# Redesigning a minibinder against photosystem II protein PsbQ

The binder covered a surface of PsbQ from Synechococcus sp. RSCCF101 made of one helix face, the following loop and the start of the next helix. Charged and polar side chains lay at one end, tyrosines and a serine in the middle, and a glutamate and a phenylalanine at the other end.

Target sequence: MTRAAAALLIALTSAGCSLSPPGGVITQEERDELRTRLLRGFEQVRSYSYVMIHGAEPCPFALGVIKAAPTLLDDMEAARVQAQPLLDDPAEAPAVASRLKVLASWISEVRESRELAFEVMRDQCPDS

Starting binder, 64 residues: MEEIIKKMTKEEAEDFLKFLKKKFPPFYEPVKKLPDDKPIKEYIISNSEAYQVFIAYLFFKEDQ

Predicted structure:
């Protein structure tokens, strides 16, 4: 996990507010777990995508992207939803808006990686 | 993650080199001549592509 990526995602998840009760409340521990899981999943998908595209044996890494991406996208959406209400706080809104733009970019990157991984499996990994 | 790289042993560095030789040969060529684990660590920390490949190696190793 890169220092820049970890610092940015920690700030996004740390700035998230509690969900409305009931059934929507997220504890600090649950936010920390979401942040950890999101950062780990993003590092895995980004790194696997790089080796899938540029490496000599793309198939194991394409499969790895396909397996990891759905949970990562769910976690990223959860992080986005938790951050949205902070846009109503004038003191926080500029920073949160900037972080939400980064998160949107990461979601797009993961979606594109998943699409490419399916193409790699279809075209380069017969009978995998 | 920087702490994991700094704590990498010589044996782990050699295993990473085997990964590179098989999975990513063009990347293996510039690092295969490094004399020990310290230059490999510095390369990984300072080069974003090397960092990405190392992260992939760590996850791949966990998946085995």
């Amino acid at each position: 996990m890169t220092r820049a990526a970890a610092a940015l995602l920690i700030a996004l998840t740390s700035a998230g507010c509690s969900l409305s009760p009931p059934g929507g409340v997220i504890t600090q521990e649950e936010r920390d777990e979401l942040r950890t899981r999101l950062l780990r999943g993003f590092e895995q998908v980004r790194s696997y995508s790089y080796v899938m595209i540029h490496g000599a044996e793309p198939c194991p890494f394409a499969l790895g992207v396909i397996k990891a991406a759905p949970t990562l996208l769910d976690d990223m959406e959860a992080a986005r939803v938790q951050a949205q209400p902070l846009l109503d706080d004038p003191a926080e809104a500029p920073a949160v808006a900037s972080r939400l733009k980064v998160l949107a970019s990461w979601i797009s990157e993961v979606r594109e990686s998943r699409e490419l991984a399916f193409e790699v499996m279809r075209d380069q990994c017969p009978d995998s | 993650m920087e702490e994991i790289i700094k704590k990498m042993t010589k044996e782990e560095a050699e295993d990473f080199l085997k990964f590179l030789k098989k999975k990513f040969p063009p990347f293996y060529e510039p690092v295969k001549k490094l004399p020990d684990d310290k230059p490999i660590k510095e390369y990984i920390i300072s080069n974003s592509e090397a960092y990405q490949v190392f992260i992939a190696y760590l996850f791949f190793k966990e998946d085995q």

The binder's last helix, helix 5, ran along target R40, E43, Q44, R46, S47, Y48, Y50 and V51 and reached F61. Binder F19 and K22 through P25 covered the target's G55–E57 loop and nearby Y50, H54 and F61.

All structures and binding effects were computed, and none was tested experimentally. Each variant was made from, and compared with, the best design so far, called the baseline.

## 1. M1F/K23G/F24Y

M1F/K23G/F24Y was expected to weaken binding. In the baseline, binder K23 formed a salt bridge with target E57 and a backbone hydrogen bond with target A56. Binder F24 rested against target Y50, H54 and G55, while binder M1 only grazed the target's first residue. The variant could not be placed reliably, and no single change could be blamed.

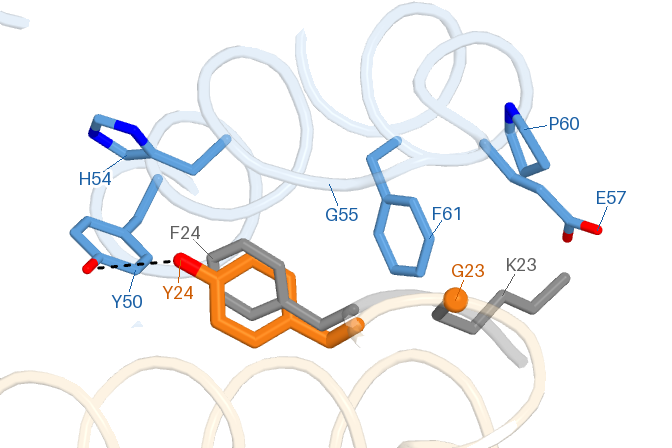
F24Y and K23G near target Y50, H54, G55, E57, P60 and F61, with old side chains in gray, new ones in orange and target residues in blue. These views use one predicted model apiece and draw its polar contacts as dashes; the discussion ignores those that don't recur across predictions.

## 2. F60K

Following F60K, predicted binding to the target was reduced. Binder F60 had lain against target F61, with its backbone hydrogen-bonded to target Y48. The lysine variant had no dependable bound arrangement. A flexible, charged side chain was probably a poor substitute for a ring beside the target's phenylalanine.

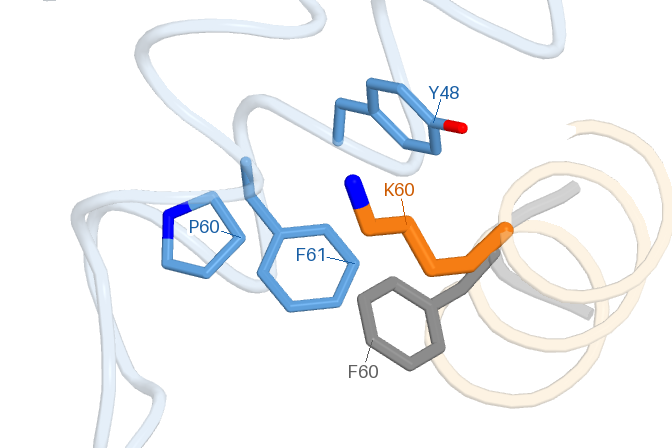
F60K beside target Y48, P60 and F61.

## 3. F59H

Upon F59H, the complex was predicted to form more readily. Binder F59 had touched target R40, E43, Q44 and Y48. Histidine kept the Q44 and Y48 contacts and the backbone hydrogen bond to Y48, while binder A56 lost touch with target V51. No added contact explained the gain, though a smaller, polar ring may have suited this polar patch better. F59H entered the baseline.

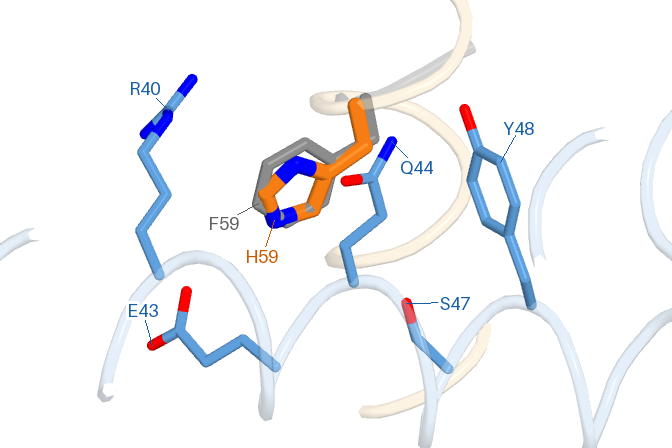
F59H among target R40, E43, Q44, S47 and Y48.

## 4. I55Y

The helix 5 change I55Y weakened modeled binding. Isoleucine had contacted target E43 and S47. Tyrosine stayed against E43 and hydrogen-bonded to it but left S47, and binder A56 regained target V51. The new hydrogen bond apparently did not repay the cost of fitting a bulky ring here, and I55 was retained.

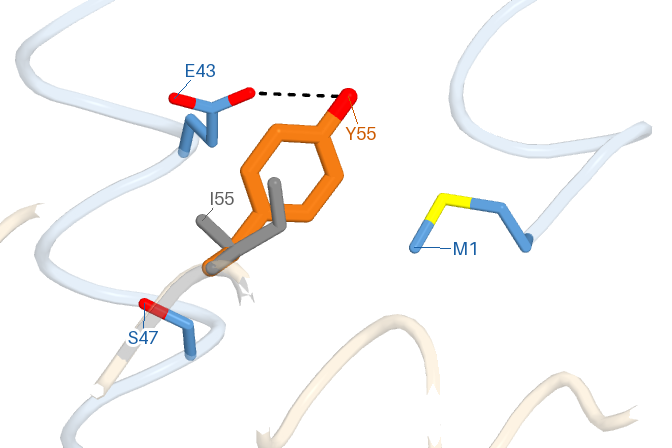
I55Y with target M1, E43 and S47.

## 5. F19L/K23L

Against the target, the F19L/K23L form was predicted to perform worse than the baseline. Binder L19 no longer reached target F61. Binder L23 kept the backbone bond to target A56 and the contacts with target E57 and F61, but could not form lysine's salt bridge. Binder K22 paired with E57 instead, and binder F60 picked up target P60. Losing the F19 ring was a plausible cause, although that change was never tried alone.

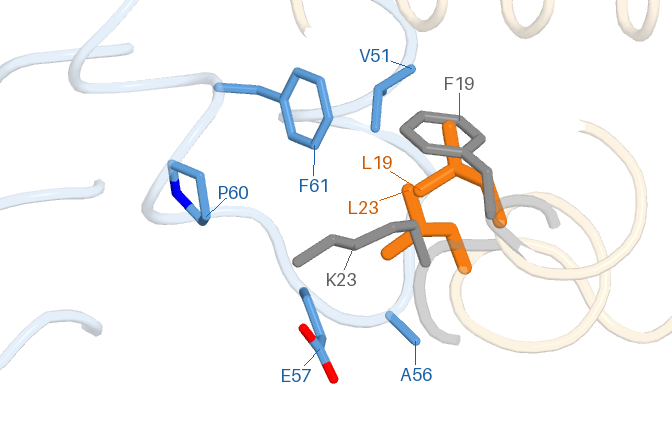
K23L and F19L near target V51, A56, E57, P60 and F61.

## 6. A56W

Computed binding by the A56W variant trailed far behind that of the baseline. Binder A56 had nestled against target S47 and Y48, in the middle of the contact between the helices. With tryptophan, no convincing complex emerged, suggesting that there was too little room for its large side chain.

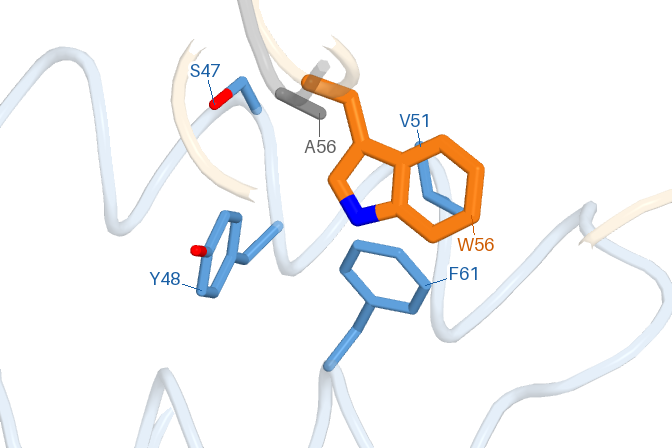
A56W laid onto the earlier design's pose, with target S47, Y48, V51 and F61.

## 7. F24I/A56V/F60I

F24I/A56V/F60I was expected to weaken binding greatly. Binder F24 had covered target Y50, V51, H54 and G55, binder A56 had met target S47 and Y48, and binder F60 had met target F61. The variant's position on the target was uncertain. Removing the aromatic rings while crowding the alanine site could have spoiled the fit in several places, but the effects could not be separated.

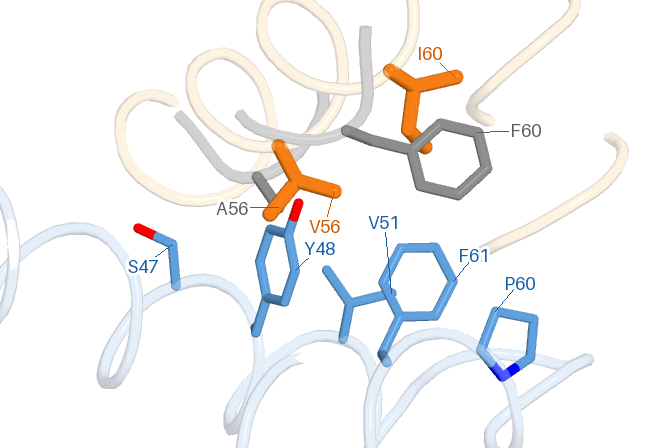
A56V and F60I with target S47, Y48, V51, P60 and F61.

## 8. K23A/I55A

Following K23A/I55A, modeled binding was enhanced. Binder A23 kept the backbone bond to target A56 but gave up target E57 and F61, salt bridge included. Binder A55 still touched target E43, though no longer S47. Elsewhere, binder A56 gained target V51 and binder F60 gained target P60.

Shorter side chains may have let their neighbors settle more closely. Whichever change helped, the lysine salt bridge was dispensable in this combination. Both alanines were carried forward.

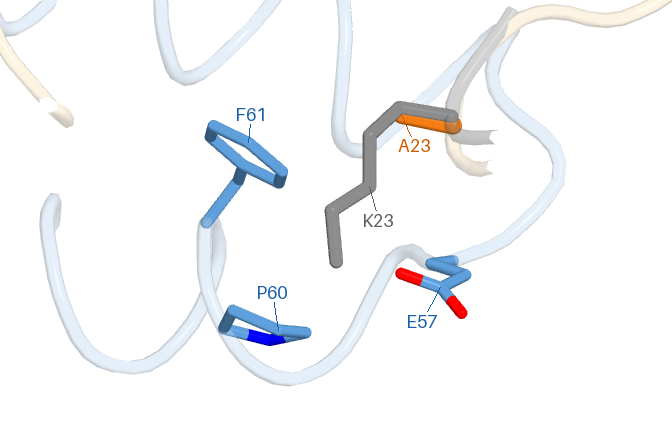
K23A beside target E57, P60 and F61.

## 9. A23Y

Upon A23Y, the complex was predicted to form more readily. Tyrosine preserved the backbone bond to target A56 and lay against target E57 and F61, which alanine had not reached. Binder K22 lost contact with target E57, as did binder F60 with target P60. The ring's broad surface probably outweighed those losses, and Y23 joined the baseline.

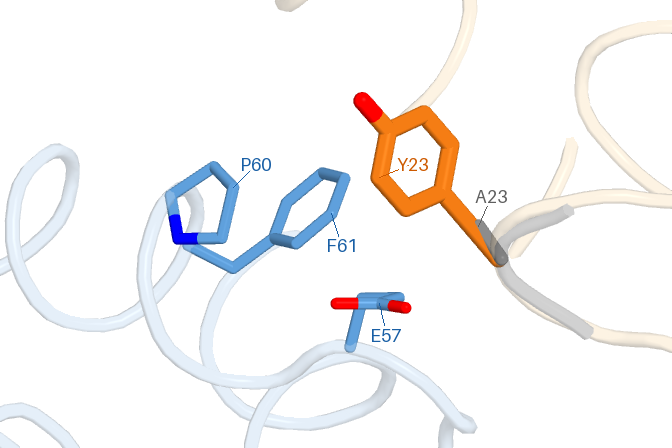
A23Y beside target E57, P60 and F61.

## 10. Y23R

The helix 2 change Y23R sharply weakened predicted binding. Arginine held no lasting contact with the target, losing E57, F61 and even the backbone bond to target A56. A nearby glutamate was therefore no guarantee of a salt bridge. Since lysine had kept these contacts and alanine had been tolerated, neither positive charge nor loss of the ring fully explained so large a drop.

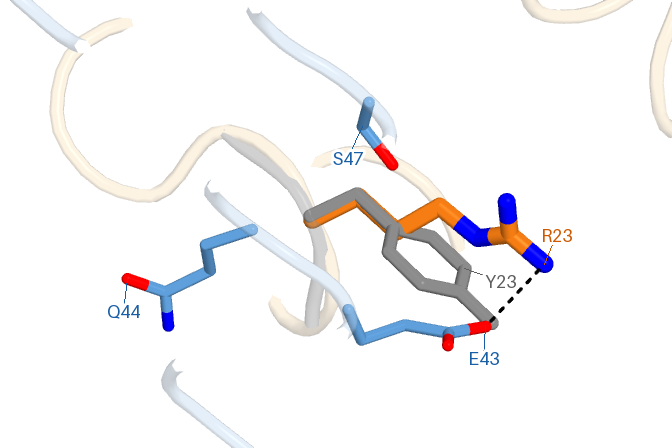
Y23R with the old binder laid onto the new pose, shown with target E43, Q44 and S47.

## 11. A56L/H59Y

The A56L/H59Y form was computed to perform far worse against the target than the baseline. Binder A56 had sat against target S47, hydrogen-bonded to it through the backbone. Binder H59 by now touched target R40, E43, Q44 and Y48 and had a side-chain hydrogen bond to E43. The variant gave no trustworthy placement. Crowding by leucine would fit the earlier results at binder position 56, though replacing the histidine may also have contributed.

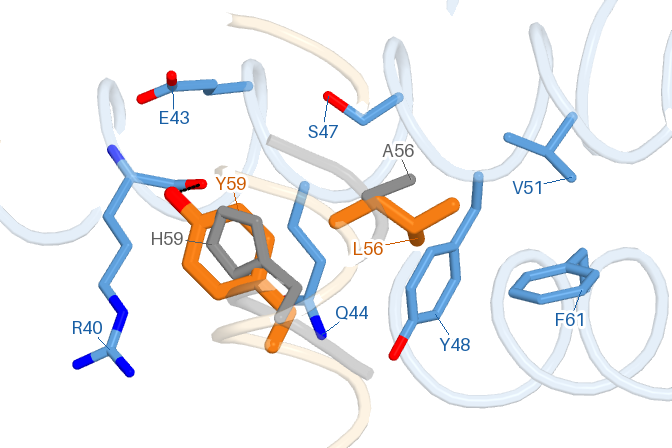
H59Y and A56L among target R40, E43, Q44, S47, Y48, V51 and F61.

## 12. K38E/E49D/Q52L

Predicted binding by the K38E/E49D/Q52L variant surpassed that of the baseline. Binder D49 stayed against target Y50 and added a hydrogen bond to it. Binder L52 kept glutamine's contacts with target R46 and Y50 and extended to S47, while binder A56 regained target Y48. Binder residue 38 had no stable contact before or after.

The shorter acid may have been better placed for the tyrosine hydroxyl, and leucine offered a nonpolar surface for the ring. None of the changes was tested alone, and all three were carried forward.

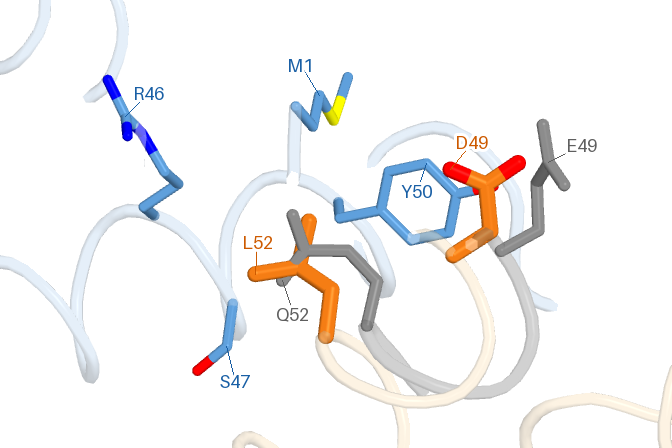
Q52L and E49D with target M1, R46, S47 and Y50.

## 13. L52P/D63L

L52P/D63L was expected to weaken binding severely. Binder P52 kept target Y50 but lost R46 and S47. Binder L63 merely brushed target Q44 and Y48, to which aspartate had hydrogen-bonded. Binder D49 also lost its hold on target Y50, and binder H59 its backbone bond to target Y48. Proline may have distorted helix 5, while leucine removed a polar anchor near its end.

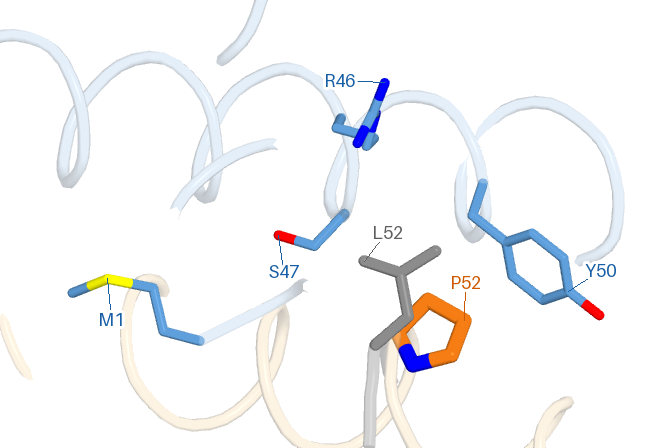
L52P with target M1, R46, S47 and Y50.

## 14. F60Y/E62D

Following F60Y/E62D, computed binding was essentially unaltered. Like phenylalanine, binder Y60 lay against target F61 and made a backbone bond to target Y48. Binder D62 preserved the salt bridge with target R40. Keeping an aromatic ring and a negative charge seemed sufficient, but with no clear gain the baseline retained F60 and E62.

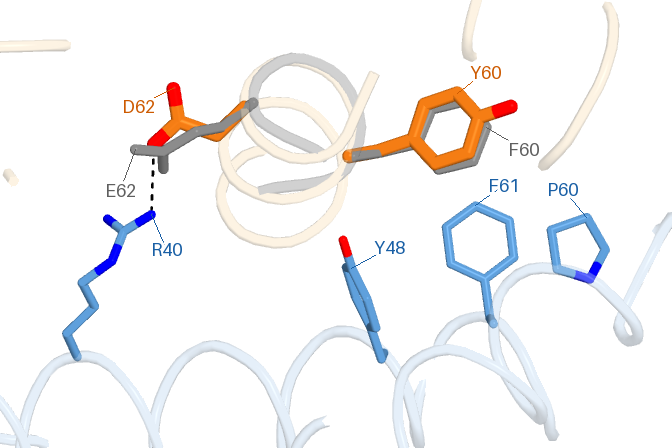
F60Y and E62D near target R40, Y48, P60 and F61.

## 15. A56D

Upon A56D, the complex was predicted to form far less readily. The binder's alanine had fitted against target S47 and Y48, with a backbone bond to S47, whereas the aspartate variant could not be positioned with any certainty. Aspartate probably brought both excess bulk and a charge that was costly to shield from water in this tight spot.

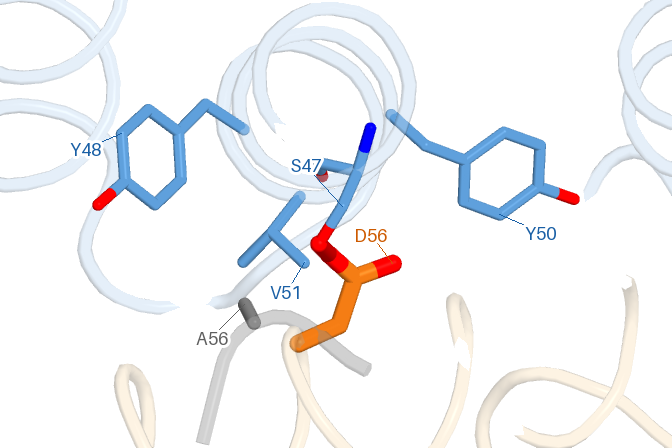
A56D among target S47, Y48, Y50 and V51.

## 16. H59D

The helix 5 change H59D weakened modeled binding. Aspartate kept the contacts with target Q44 and Y48, including the backbone bond, but lost target R40 and the hydrogen bond to target E43. Its negative charge now sat close to that of E43, making repulsion a likely cause. Binder A56 also lost its backbone bond to target S47, and the baseline kept H59.

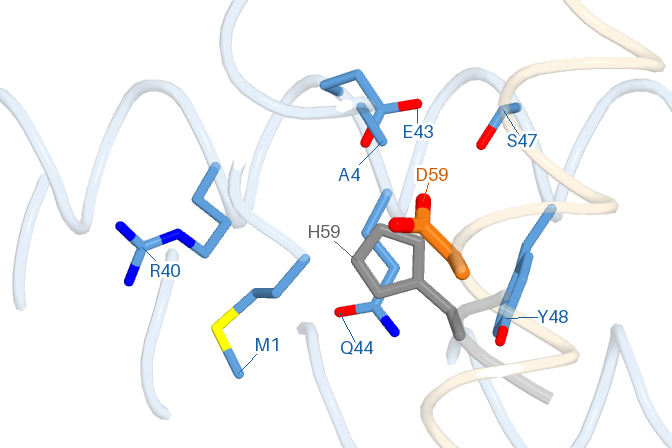
H59D with target M1, A4, R40, E43, Q44, S47 and Y48.

## 17. P25L/F60L

Against the target, the P25L/F60L form was predicted to perform far worse than the baseline. Binder P25 had rested on target A56, and binder F60 on target F61. No reliable complex was obtained for the variant. The result agreed with earlier losses of the ring at position 60, but removing the rigid proline could also have loosened the segment facing the target loop.

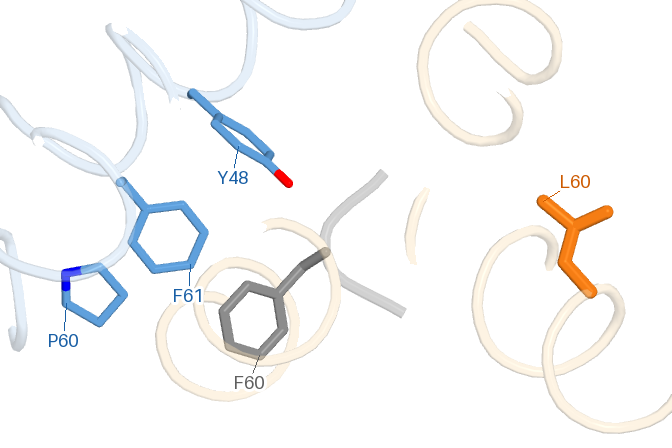
F60L laid onto the earlier design's pose, with target Y48, P60 and F61.

## The final design

The best design was variant 12, which carried K23Y/K38E/E49D/Q52L/I55A/F59H relative to the start. It was predicted to bind far better than the starting binder, and its interface was modeled with confidence.

Final sequence: MEEIIKKMTKEEAEDFLKFLKKYFPPFYEPVKKLPDDEPIKEYIISNSDAYLVFAAYLHFKEDQ

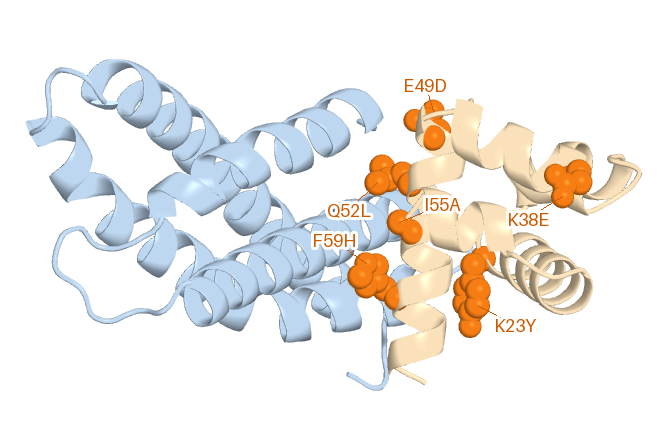
The whole final complex, with the target in pale blue, the binder in pale orange and side chains that differ from the start as orange spheres.

## What the target wanted from a binder

Along the target helix, the predictions favored alanine at binder position 56, tight against target S47 and Y48. Every variant with a larger residue there fared far worse. At binder position 55, alanine was part of an improvement, whereas tyrosine was unfavorable. Target Y50 was best served by a hydrogen-bonding aspartate at binder position 49, together with nonpolar binder F24, L52 and V53.

At the polar end, the predictions favored histidine at binder position 59, near target E43, over phenylalanine or aspartate. Either acid at binder position 62 paired with target R40, and binder D63 supplied hydrogen bonds to target Q44 and Y48.

Around target F61, the favored arrangement was aromatic: binder F19, Y23, and phenylalanine or tyrosine at position 60. Beside this cluster, the backbone of binder residue 23 and the ring of binder P25 held target A56.

The predictions argued against bulk or charge at binder position 56, arginine at 23, an acid at 59 and a nonaromatic residue at 60. Proline at 52 and replacement of binder F19, F24, P25 or D63 also looked best avoided, although that evidence came only from combined changes.